The target was a CheW-like domain-containing protein from Endozoicomonas.

Target sequence: MSTAHTSPFEALVELDARISQNAFEPPEKQTRVESWNGVGFTLNDQQFAVQIGEVTEILPVPSTTPLPGVHPWAKGVSNVRGRLLPIIDLGEFLGKTRDNRESANRIMIVEQGELSVGLIVDEVQGMVHFSTSQFSDAVPDQLFDEVKPFTVGQYHQDKDYLVFNTQLLVNDSRFLKAAKE

Starting minibinder sequence: QEDFLKLAEKLLKKARNGEFYLSDVFRFIVEMNKELKDEDDEKDVKEAYELFPEIFRELFRELQ

All structures and binding outcomes were predicted by a computational model, and none was measured.

Round 1 modeled V30H with N33Y, both in the binder's second helix, and the pair appeared to impair binding. Neither the variant nor the starting design could be placed reliably on the target, so no contact explained the decline. The starting design remained the incumbent.

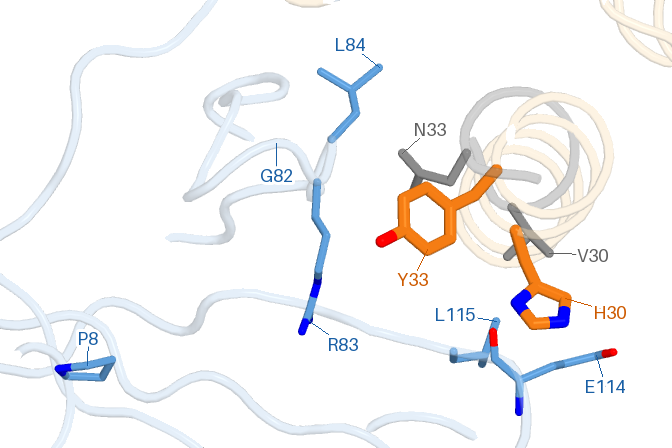
V30H and N33Y, with old side chains in gray, new ones in orange and target residues, including Arg83, Leu84, Glu114 and Leu115, in blue. Only one of the repeated predictions is pictured each time, with dashes for its possible hydrogen bonds; the text follows the consensus of the predictions, so the two can differ.

Round 2 set Y49F, in the third helix, against the incumbent, and predicted binding was a tie. The binding mode stayed uncertain without the hydroxyl, and the change was dropped.

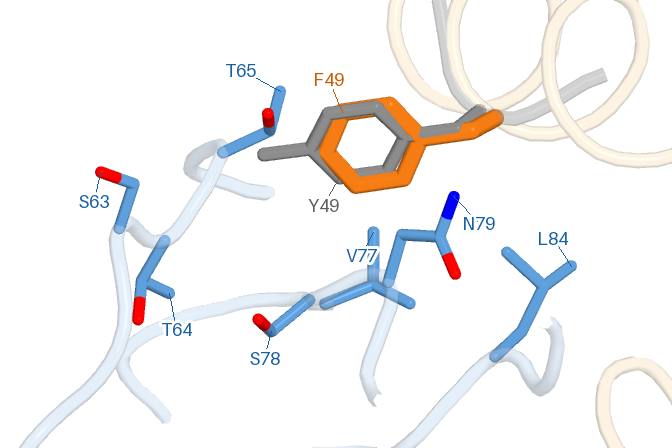
Y49F with target Thr65, Val77, Asn79 and Leu84.

For F56L with F60H in round 3, the prediction was that binding held steady. Replacing these third-helix phenylalanines did not settle the binder's position, and neither change was kept.

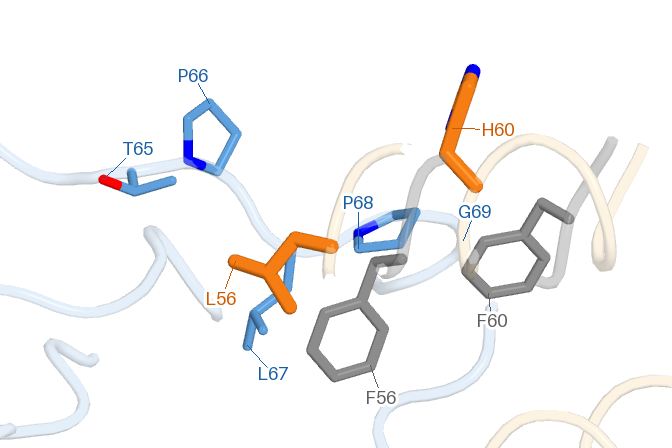
F56L and F60H with target Thr65 through Gly69.

Round 4 modeled K34M, which appeared to weaken binding. The discarded change removed a positive charge from the second helix, but without a dependable complex the cause was unclear.

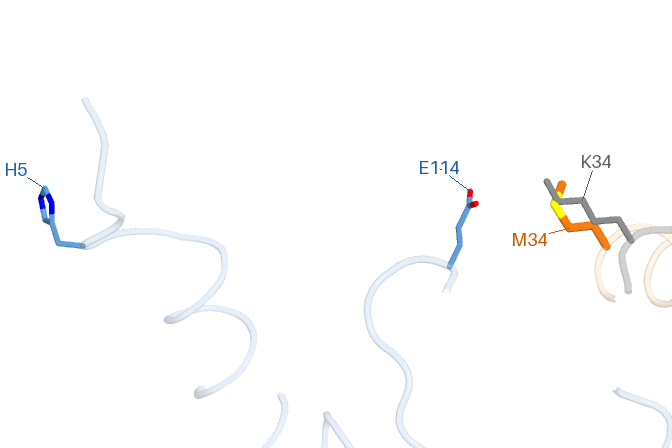
K34M with target His5 and Glu114.

Round 5 compared the loop change F20Y with the incumbent, and predicted binding was about even. The binder now took a defined position, with Tyr20 hydrogen-bonding to the backbone of target Pro68 and resting against Gly69, Val70 and Ala179. These contacts brought no evident advantage, and Phe20 stayed.

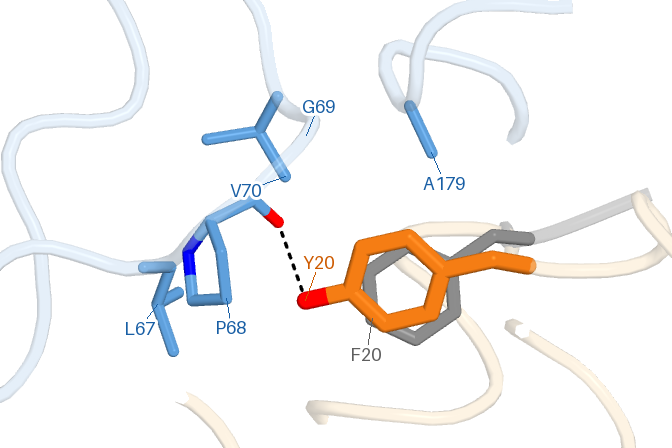
F20Y with target Pro68, Gly69, Val70 and Ala179.

For V25Y with E62A in round 6, the prediction was that binding improved. Whereas the incumbent had no reliable placement, the variant laid Tyr25, in its second helix, against target Leu67 and Val70, with a hydrogen bond to the Pro68 backbone. Tyrosine plausibly suited this site by covering nonpolar side chains while offering a hydroxyl that valine lacked. Binder Ala62, in the third helix, made no consistent contact, although the two changes were not separated. Both were carried forward.

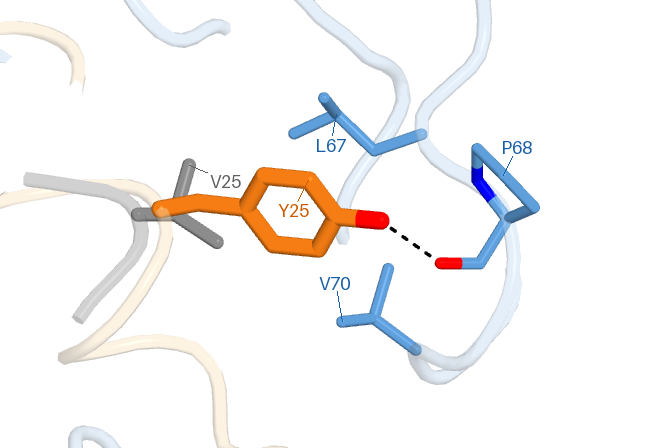
V25Y with target Leu67, Pro68 and Val70.

Round 7 set Y25Q against the new incumbent, which held a large advantage in predicted binding. The tyrosine's contacts with target Leu67, Pro68 and Val70 gave way to an unresolved complex. Glutamine can also donate hydrogen bonds, which suggested that the ring's reach and nonpolar surface mattered.

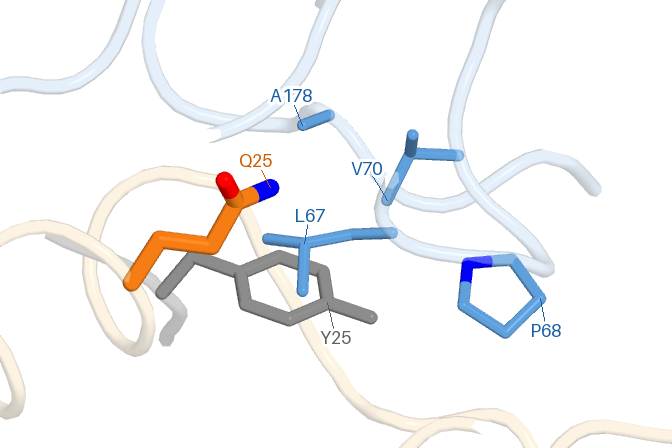
Y25Q with target Leu67, Pro68, Val70 and Ala178.

For I29Y in round 8, computed binding deteriorated sharply. Binder Ile29, midway along the second helix, had nestled against target Val77, Leu84 and Pro86, whereas the variant could not be positioned with confidence. A larger, polar-tipped ring probably fitted this hydrophobic patch poorly, and isoleucine was retained.

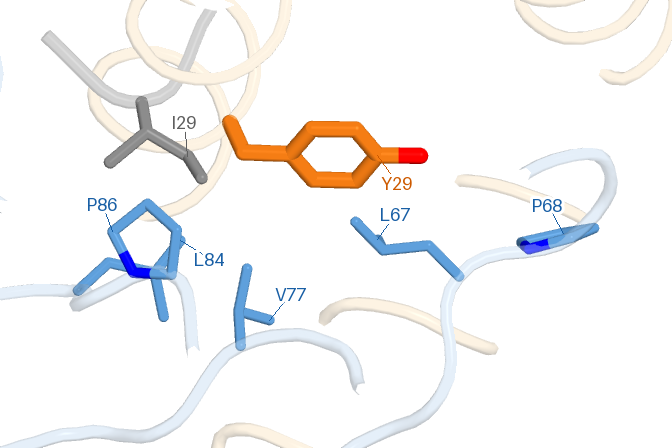
I29Y with target Val77, Leu84 and Pro86.

Round 9 modeled S23L with I29F, which together appeared to impair binding. Binder Ser23, early in the second helix, had hydrogen-bonded to the backbone of target Leu176 through both its backbone and its side chain. The variant sat differently, with Leu23 against target Gln112, Val117 and Phe175. Binder Phe29 still met target Val77 but exchanged Leu84 and Pro86 for Leu67. Either the missing hydroxyl or the added bulk could have displaced the helix, and neither change was kept.

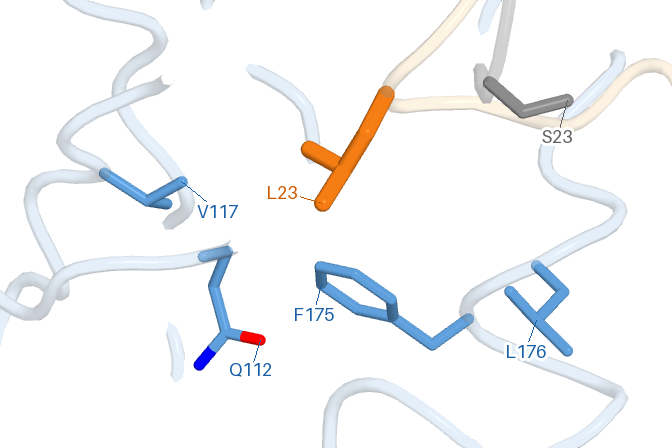
S23L with target Gln112, Val117, Phe175 and Leu176.

Round 10 compared K34D plus F56L with the incumbent, and predicted binding strongly favored the incumbent. Binder Lys34 had formed a salt bridge with target Glu114, and binder Phe56 had leaned on target Leu67, but the variant had no dependable placement. Aspartate may have turned attraction into repulsion, though this round could not apportion the loss between the changes.

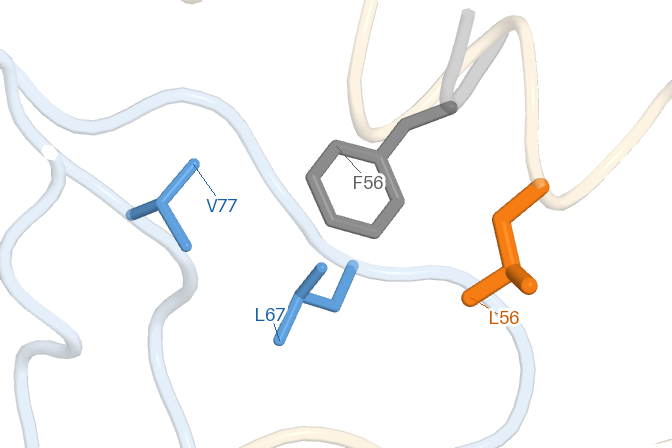
F56L with target Leu67 and Val77.

For P53Y with F60G in round 11, the prediction was that binding improved. Binder Tyr53 lay against target Thr65, as the proline had, while Gly60 only grazed target Pro68, on which the phenylalanine had rested. The contacts alone did not explain the gain. Removing proline may have regularized the third helix, or losing the ring at position 60 may have eased crowding. Both changes entered the incumbent.

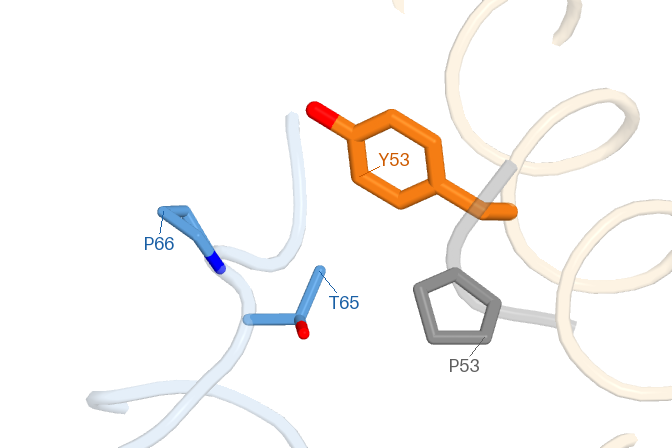
P53Y with target Thr65 and Pro66.

Round 12 modeled Y25R with Y49F, and the pair appeared to impair binding severely. Binder Tyr25 had covered target Leu67, Pro68 and Val70 while keeping its hydrogen bond, and binder Tyr49 had touched target Leu84. The variant lacked a defined binding mode and was discarded. A flexible, charged arginine on a nonpolar patch seemed the likelier cause, in line with Y25Q, but the earlier tie for Y49F came from a design without a settled interface and did not clear that change.

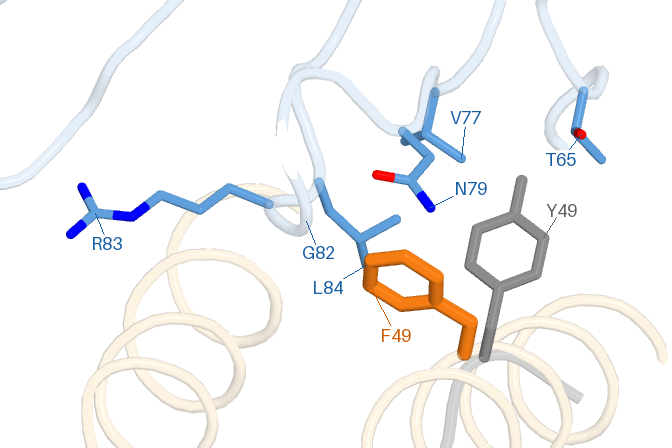
Y49F with target Asn79, Gly82 and Leu84.

Round 13 set V30Q plus F52L against the incumbent, which led by a wide margin in computed binding. Binder Val30 had contacted target Glu114 and Leu115, and Phe52, in the third helix, had covered target Val77 and Leu84. No reliable complex remained. Greater polarity at one position, a smaller side chain at the other, or both may have eroded hydrophobic packing.

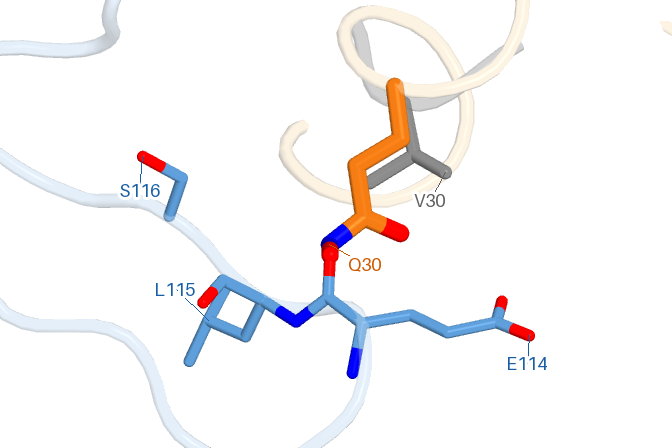
V30Q with target Glu114, Leu115 and Ser116.

For L22F with F26A in round 14, predicted binding fell steeply. On the binder's second helix, Leu22 had fitted among target Trp73, Ala74, Phe175 and Ala178, and Phe26 had spanned target Pro86, Leu115, Phe175 and Leu176. Phenylalanine may have overfilled the first site while alanine left the second vacant, but the variant's placement was too uncertain to tell. Both changes were dropped.

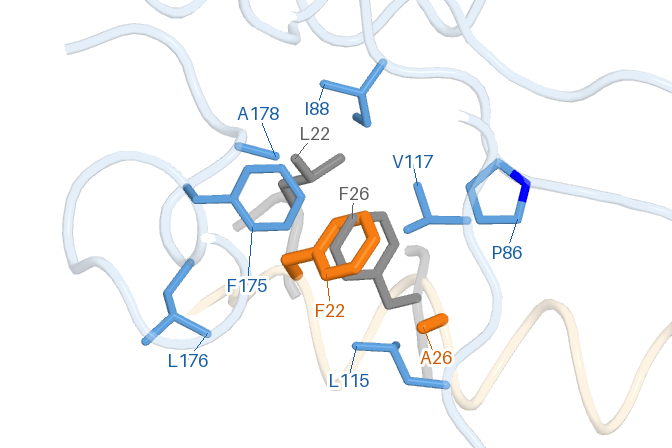
L22F and F26A with target Pro86, Leu115, Phe175, Leu176 and Ala178.

Round 15 modeled F56L alone, and it appeared to enhance binding greatly. Binder Phe56 had touched target Leu67, Pro68 and Val77, whereas Leu56 met only Leu67, and binder Asn33 also lost contact with target Arg83. These losses did not account for the gain, although the smaller leucine may have let the helices seat more comfortably. The change was kept. The result also pointed to K34D as the liability in round 10, with the caveat that binder positions 53 and 60 had changed since then.

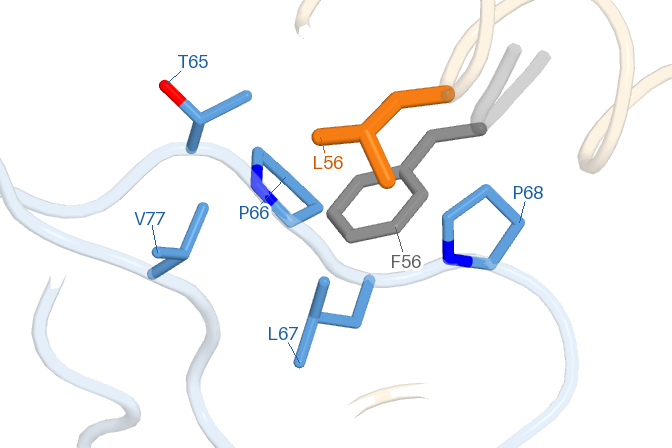
F56L with target Leu67, Pro68 and Val77.

The round 15 variant was the best overall, carrying V25Y, P53Y, F56L, F60G and E62A. It had a confidently modeled interface and was predicted to bind far better than the starting design.

Final sequence: QEDFLKLAEKLLKKARNGEFYLSDYFRFIVEMNKELKDEDDEKDVKEAYELFYEILRELGRALQ

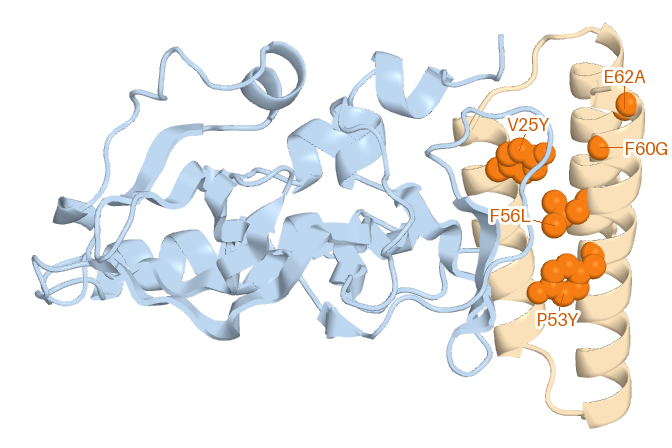
The final complex, with the target in pale blue, the binder in pale orange and side chains that differ from the start as orange spheres.

Overall, the predictions favored a largely hydrophobic face centered on the binder's second helix. The clearest preferences were tyrosine at position 25, reaching target Leu67, Val70 and the Pro68 backbone, and a compact aliphatic residue at 29, over target Val77, Leu84 and Pro86. Paired changes gave less direct support to binder Leu22, Phe26, Val30 and Phe52 as nonpolar anchors. Polar contacts complemented this core, joining binder Ser23 to the target Leu176 backbone, Asn33 to the target Leu84 backbone, Lys34 to target Glu114, and Tyr49 to target Asn79 and the Gly82 backbone. In the third helix, the predictions preferred leucine at 56 once Tyr53 and Gly60 were present. They disfavored glutamine at 25, tyrosine at 29 and, less certainly, arginine at 25, phenylalanine at 29, an acidic residue at 34, added bulk at 22 or 23, polar residues at 30, and loss of the rings at 26 or 52.